Changing a small helical binder against a discoidin domain-containing protein

The target is a discoidin domain-containing protein from Actinomycetes.

Target sequence: MDLGATTNVATLSGAAVTATYTESGYSAAALRNGVVAEKAWSNWRPGTKNTSETLTVTLPASRAVTSVKLHFWRDGANTSWAQTVRVETRSSSGTWVAASGEVTVTAASSGNPVVEVPIAATTTDAVRVVLTPYANGYVTAGELEVYAQP

Starting binder, 91 residues: QNNLDEFARLVGPGGGAALAVMRRIMSEGRMSERNFARFRRDVARAMREARRLRSRRAKEDVIQEAMDRFKRHFKDPSEYDTVYDAVLAAV

The two are predicted to dock like this:
């Protein structure tokens, strides 16, 4: 199988990352700044924790996307990464189409967890990652990468 | 200290953990007495407003809005949650 080189298109000029919720003091935009090992984005809130969160990457032009990689941040002693993630892509009609099933995030006993979700090559101008935190938990992350064929 | 005693009254008998957090913040010099007085006043106002609201999410939002003005003084989410939960429980 001939696999062409891929590049992280989330860093392209004109790309953007948004989130359905961001803790004050953090930024979804920092998820594309090239710094993996940092607490760039957080969905923590006091009281009742959000049970789902969506990160959306919009691209300046359609690309053939082949995978998404999300670098979580381990926030002290907390389980601050998603339990599962799934990926959707935006169709040419503007509807969101499932690109993966639920993927369990595997975490070592230390270090920042990372999940990579390969998808069938899909030409799209937007990708989103739907995160399911642990019960009563929250999610912190450093970088969200979107890999695409040239 | 007067601010700690007044805060203890706000959070009531179930607020011991929150009081311990505020005592630690003060002993570590992370919040001035003036800022603690402001924090206590703003929290008390937010609690009065929250009591007039019907939904738990709305109560949570009002308390969060007041506490977020002082978020820099809390070391991490755990410290914040401890105080927040006590304030909300006292509403």
């Amino acid at each position: 199988m001939d696999l062409g080189a891929t590049t992280n298109v989330a860093t392209l000029s004109g790309a953007a990352v948004t989130a359905t919720y961001t803790e004050s003091g953090y930024s979804a935009a920092a998820l594309r700044n090239g710094v993996v090992a940092e607490k760039a984005w957080s969905n923590w809130r006091p009281g009742t924790k959000n049970t789902s969160e969506t990160l959306t990457v919009t691209l300046p032009a359609s690309r053939a996307v082949t995978s998404v990689k999300l670098h979580f941040w381990r926030d002290g002693a907390n389980t601050s990464w998603a339990q599962t993630v799934r990926v959707e892509t935006r169709s040419s009609s503007g509807t969101w189409v499932a690109a993966s099933g639920e993927v369990t995030v595997t975490a070592a006993s230390s270090g920042n967890p990372v999940v990579e979700v390969p998808i069938a090559a899909t030409t799209t101008d937007a990708v989103r990652v739907v995160l399911t935190p642990y019960a009563n938990g929250y999610v912190t992350a450093g970088e969200l990468e979107v890999y695409a064929q040239p | 200290q007067n601010n700690l005693d007044e805060f203890a009254r706000l959070v009531g008998p179930g607020g011991g953990a929150a009081l311990a957090v505020m005592r630690r913040i003060m002993s570590e010099g992370r919040m001035s007495e003036r800022n603690f007085a402001r924090f206590r006043r703003d929290v008390a106002r937010a609690m009065r407003e929250a009591r007039r609201l019907r939904s738990r999410r709305a109560k949570e939002d009002v308390i969060q809005e007041a506490m977020d003005r002082f978020k820099r003084h809390f070391k991490d989410p755990s410290e914040y949650d401890t105080v927040y939960d006590a304030v909300l429980a006292a509403v």

Every structure and effect described here was computed from models and interface scores; none was measured in an experiment.

Begin with the binder's D81, on helix 5. In the starting design, which is the first reference, its short acidic side chain hydrogen-bonds to the target's W44, packs against that same ring and forms a salt bridge with the target's K49. What would D81E do, keeping the charge but lengthening the side chain?

Prediction: the effect is strongly positive, and D81E joins the reference. E81 keeps the salt bridge to K49 and gives up the hydrogen bond to W44, but now packs on both W44 and P46. Nearby, the binder's R57 gains contacts with the target's R45 and N50, and the binder's E60 gains a salt bridge with R45. The likely reason is reach: a longer acid can hold the lysine while covering more of the surface.

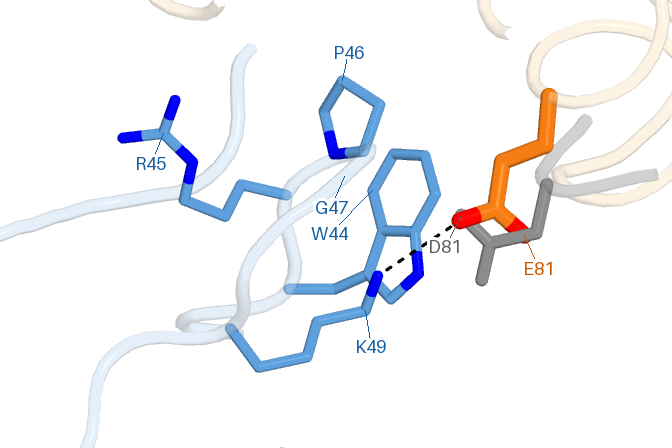
D81E with the target's W44, R45, P46, G47 and K49; the old side chain is gray, the new one orange and the target's residues blue. In every panel, a dashed line is a polar contact in that particular model; a bond that most other predictions lack is treated as absent in the text.

Next comes Q64, on helix 4. This neutral side chain hydrogen-bonds to the target's Y21 and R45 and packs on P46. The candidate is Q64E, nearly the same shape but negatively charged, close to a target arginine. Does the charge pay?

Prediction: Q64E is expected to hurt badly, so Q64 stays. E64 does form a salt bridge with R45 and keeps its hydrogen bond to Y21. However, the binder's E60 loses its own salt bridge with R45 and its contacts with the target's T48. Perhaps the two acids compete for one arginine, so that the new attraction costs more than it brings.

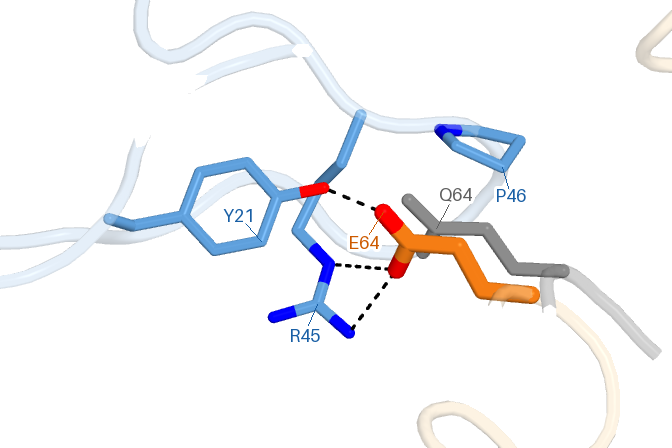
Q64E with the target's Y21, R45 and P46.

R57, also on helix 4, is a mixed case. It packs on the target's R45, a like charge, yet also hydrogen-bonds to the target's N50. If R57Q removes the charge and shortens the side chain, is anything gained or lost overall?

Prediction: R57Q is tolerated, ranking about level with the reference, and is not carried forward. Q57 makes only slight contact with R45 and T48, and E60's salt bridge with R45 disappears. Relief from the repulsion between two arginines may roughly offset those losses.

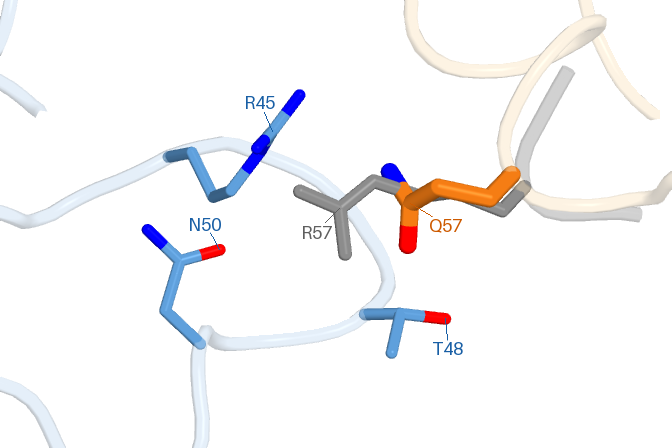
R57Q with the target's R45, T48 and N50.

On helix 5, Y84 packs on the target's P46 and G47, with no hydrogen bond seen for its hydroxyl. Y84F deletes that hydroxyl and leaves the ring. Would you expect a difference?

Prediction: Y84F is advantageous and enters the reference alongside D81E. F84 packs on the same two residues, P46 and G47. Since the contacts are unchanged, the gain probably comes from no longer placing an unpaired polar group against a nonpolar patch.

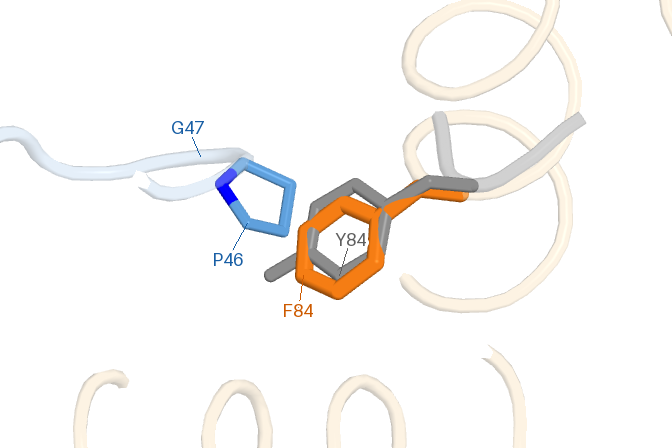
Y84F with the target's P46 and G47.

E60, on helix 4, is busy: it has a salt bridge with the target's R45, hydrogen bonds to both the side chain and the backbone of T48, and packing on G47 and T48. The candidate E60Y trades this acid for a large aromatic ring that can still hydrogen-bond. Can the ring take over?

Prediction: E60Y is strongly damaging, and E60 remains. Y60 keeps only the hydrogen bond to the backbone of T48. R57 also loses its contacts with R45 and N50, and F84 no longer packs on G47. A bulky, uncharged ring cannot replace the acid's pairing with R45, and its size may disturb the neighbors.

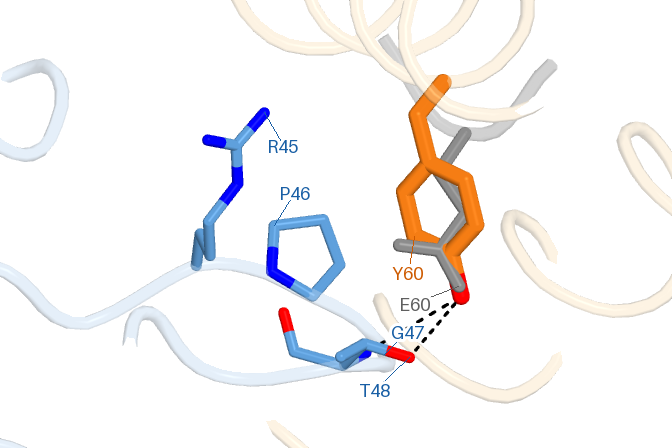
E60Y with the target's R45, P46, G47 and T48.

Return to R57, which in the current reference packs on the target's R45 and hydrogen-bonds to N50. R57W removes the positive charge, as glutamine did, but puts a large flat ring in its place. Is more surface better here?

Prediction: R57W ranks far lower than the reference, so R57 is kept. W57 packs on R45 and T48, but the hydrogen bond to N50 is gone, as is E60's salt bridge with R45. Glutamine lost those same interactions without a clear penalty, which suggests that the bulk of tryptophan is the problem.

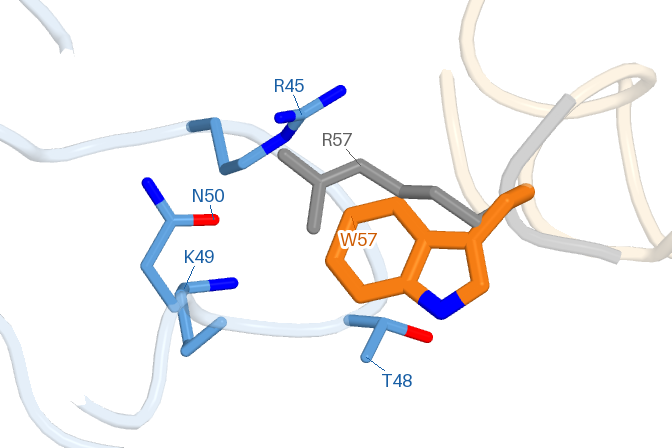
R57W with the target's R45, T48, K49 and N50.

At position 64 the glutamine still hydrogen-bonds to the target's Y21 and R45 and packs on P46. Q64K supplies a longer side chain with a positive charge. How does that suit this corner?

Prediction: the effect is negative, and Q64 stays. K64 packs on Y21, R45 and P46, but both hydrogen bonds are lost. Placing a second positive charge beside R45 is a probable cost.

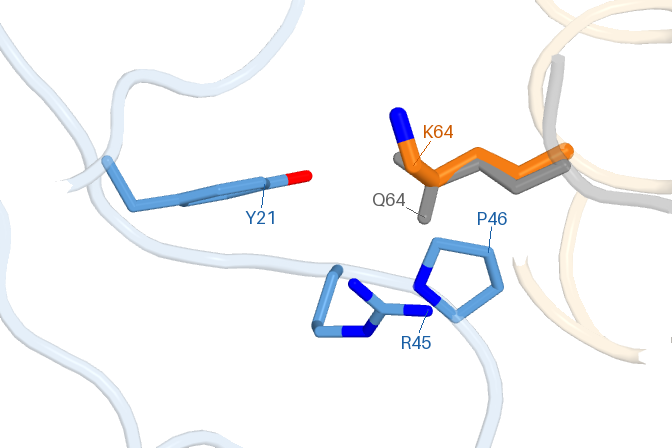
Q64K with the target's Y21, R45 and P46.

E60 comes up again, with its salt bridge to the target's R45 and its hydrogen bonds to T48. This time the candidate is E60I, a compact, purely nonpolar side chain. Could a smaller replacement fit where tyrosine did not?

Prediction: E60I is expected to hurt severely, and the reference is unchanged. I60 has only faint contact with R45, P46 and T48, and R57 stops packing on R45. A greasy side chain offers nothing to the charged and polar groups that the glutamate had satisfied.

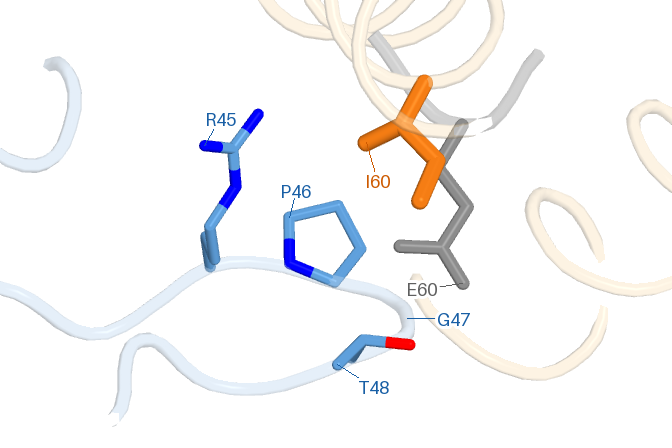
E60I with the target's R45, P46, G47 and T48.

Now consider Q64M. It is similar in length to the glutamine but has no group to replace the hydrogen bonds to the target's Y21 and R45. Should losing them matter?

Prediction: Q64M is tolerated, with no clear change in rank, and is not adopted. M64 packs on R45 and P46. Nonpolar contact with the proline may make up for the missing hydrogen bonds, which would mean that those bonds are not essential.

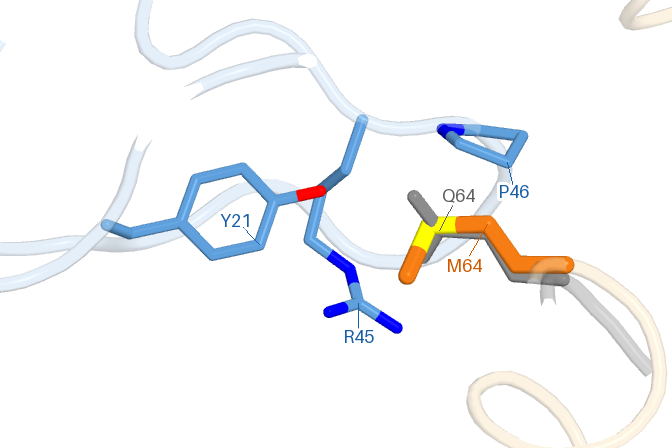
Q64M with the target's Y21, R45 and P46.

One more aromatic is considered at position 57, where R57 packs on the target's R45 and reaches N50. R57Y is smaller than tryptophan and carries a hydroxyl. Does that rescue the idea of a ring here?

Prediction: R57Y is damaging, though less so than tryptophan, and R57 is retained. Y57 packs on R45 and hydrogen-bonds to it, while the bond to N50 and E60's salt bridge with R45 are lost. As with tryptophan, a ring seems to suit this spot poorly even when it makes contacts of its own.

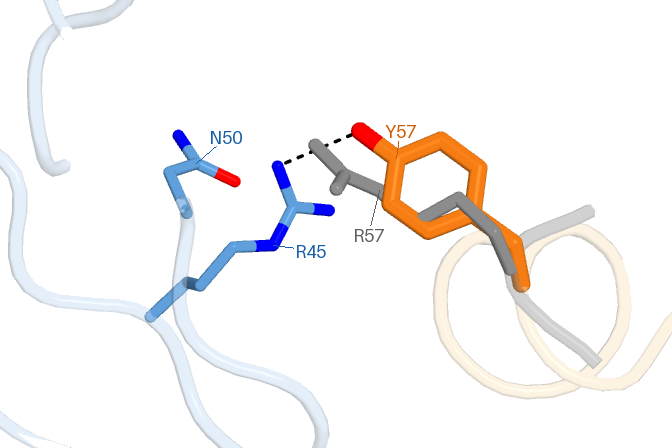
R57Y with the target's R45 and N50.

The binder's P77 sits in the loop between helices 4 and 5 and touches only the target's W44. P77H swaps this rigid nonpolar residue for an aromatic ring that can also hydrogen-bond. What might it find?

Prediction: P77H is expected to help, and it joins D81E and Y84F in the reference. H77 hydrogen-bonds to the target's E23 and packs on E23, W44 and Y138. E81 also gains a hydrogen bond to the backbone of G47. A side chain both aromatic and polar plausibly suits a site where an acid lies beside aromatic rings.

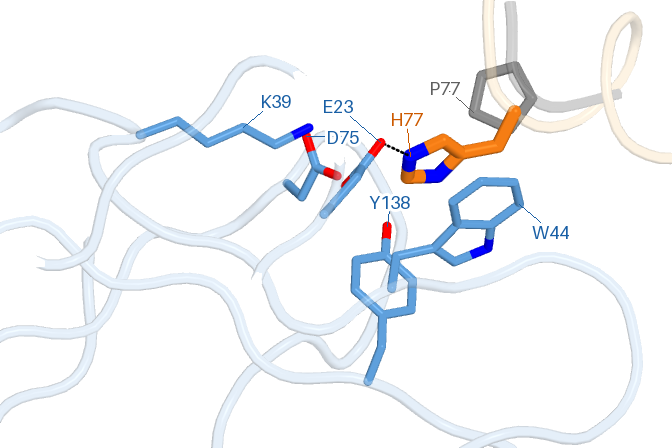
P77H with the target's E23, K39, W44, D75 and Y138.

How much of H77 is needed? H77S keeps a polar group but removes the ring that packs on the target's E23, W44 and Y138.

Prediction: H77S ranks lower than the reference, so H77 stays. S77 packs only on W44, and the hydrogen bond to E23 is lost. The serine is probably too small to span this site.

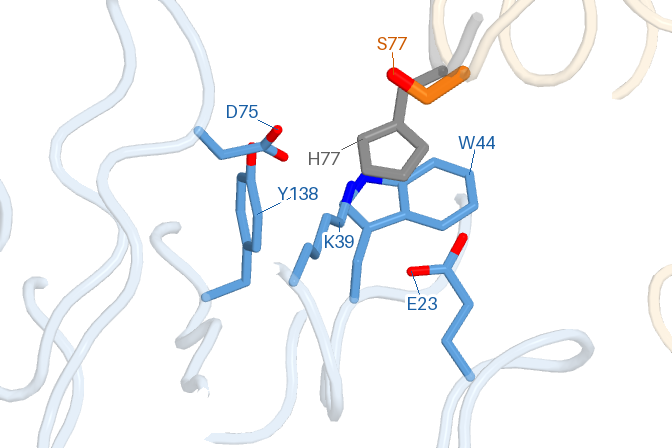
H77S with the target's E23, K39, W44, D75 and Y138.

H77D tests the same position with a negative charge, again giving up the ring and its hydrogen bond to the target's E23. Is an acid welcome?

Prediction: the effect is negative, and H77 is kept. D77 packs on W44 but lies close to E23 and D75, both acids on the target. Like-charge repulsion is the likely cost, on top of the lost ring.

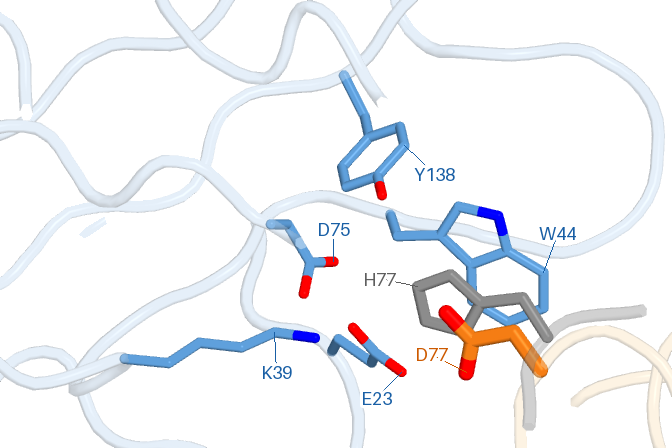
H77D with the target's E23, K39, W44, D75 and Y138.

F84 now packs its ring on the target's P46 and G47. F84Q replaces it with a flexible polar side chain that could hydrogen-bond. Would that be a fair exchange?

Prediction: F84Q is damaging, and F84 remains. Q84 packs on P46 and does hydrogen-bond to the backbone of G47. That bond appears not to repay the loss of a nonpolar ring.

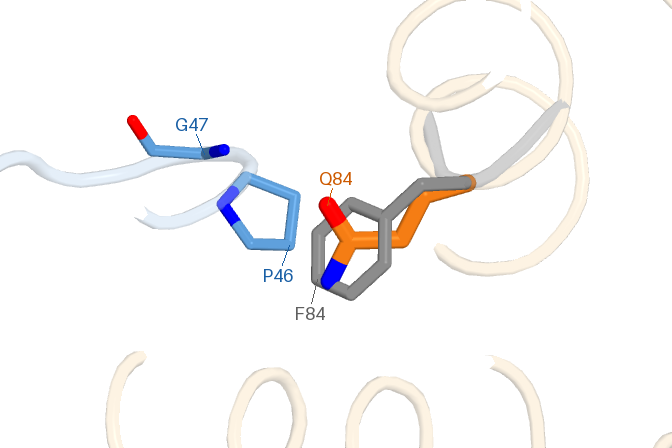
F84Q with the target's P46 and G47.

Y80, on helix 5, packs on the target's W44 and P46. Y80L stays nonpolar but loses the aromatic ring. Is greasiness alone enough?

Prediction: Y80L is expected to hurt greatly, and Y80 is retained. The model does not place this variant reliably on the target, so its contacts cannot be read. The loss of a broad aromatic surface facing W44 and P46 is a reasonable suspect, but no more than that.

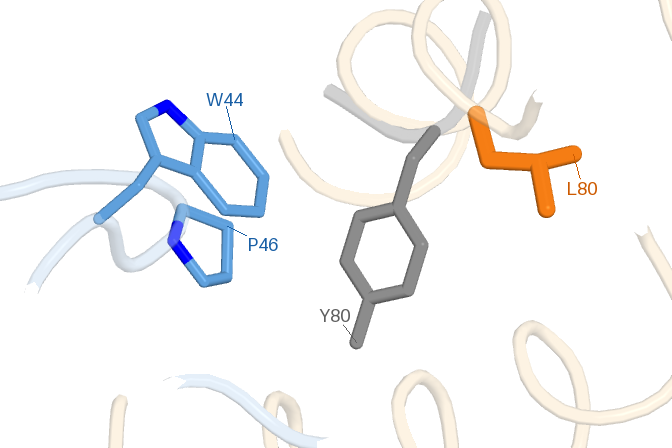
Y80L, laid onto the earlier design's pose, with the target's W44 and P46.

Finally, D61 on helix 4 forms a salt bridge with the target's R45. D61N keeps the size and removes the charge. Does the arginine need this partner to be charged?

Prediction: D61N is tolerated, at about the same rank, and the reference keeps D61. N61 hydrogen-bonds to R45, and R57 gains a hydrogen bond to the backbone of T48. These polar contacts may compensate for the lost charge pairing.

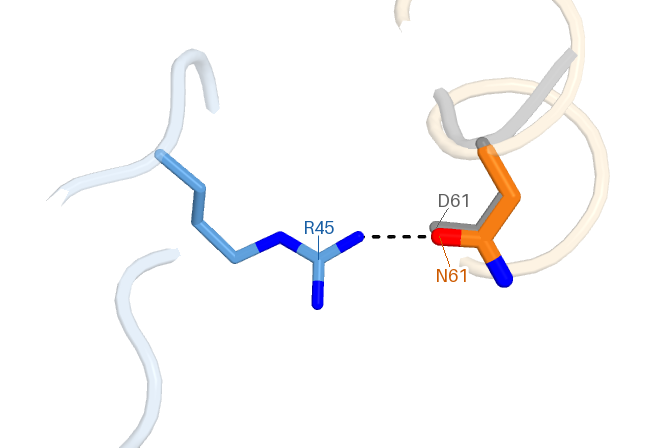
D61N with the target's R45.

The best design is therefore the starting binder with D81E/Y84F/P77H, and it is predicted to rank far above the start.

Final sequence: QNNLDEFARLVGPGGGAALAVMRRIMSEGRMSERNFARFRRDVARAMREARRLRSRRAKEDVIQEAMDRFKRHFKDHSEYETVFDAVLAAV

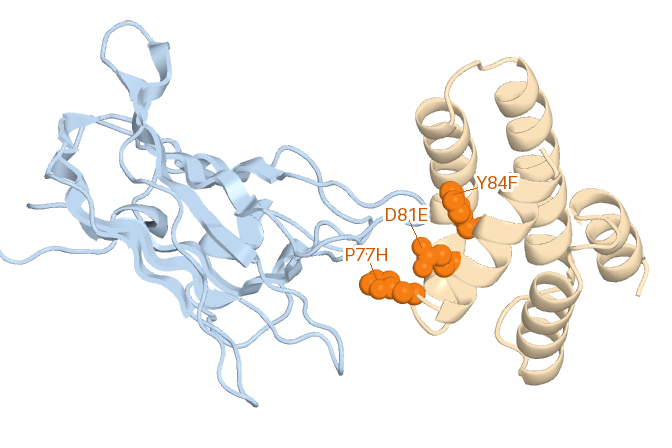
The whole final complex, with the target pale blue, the binder pale orange and the side chains that differ from the start shown as orange spheres.

What does this target want from a binder? The predictions favor an aromatic, nonpolar surface over W44, P46 and G47. Phenylalanine is the best of the three residues seen at position 84, and tyrosine at 80 is far better than leucine. Position 81 favors an acid long enough to reach K49 while covering W44 and P46.

Around R45 and T48, the predictions favor keeping glutamate at 60, since both uncharged replacements rank far lower. Position 61 accepts aspartate or asparagine. Position 64 accepts glutamine or methionine, but neither added charge. Position 57 accepts arginine or glutamine, and aromatic rings there are best avoided.

Near E23, W44 and Y138, histidine at 77 ranks above proline, serine and aspartate, so a ring that can also hydrogen-bond looks favorable, and an acid beside E23 and D75 does not. The binder's K71, never varied here, is modelled in a salt bridge with E23, which fits the same picture. The broader lesson is that a new contact is not automatically a gain: several lower-ranked variants make one while losing charge pairing, nonpolar cover or a good fit.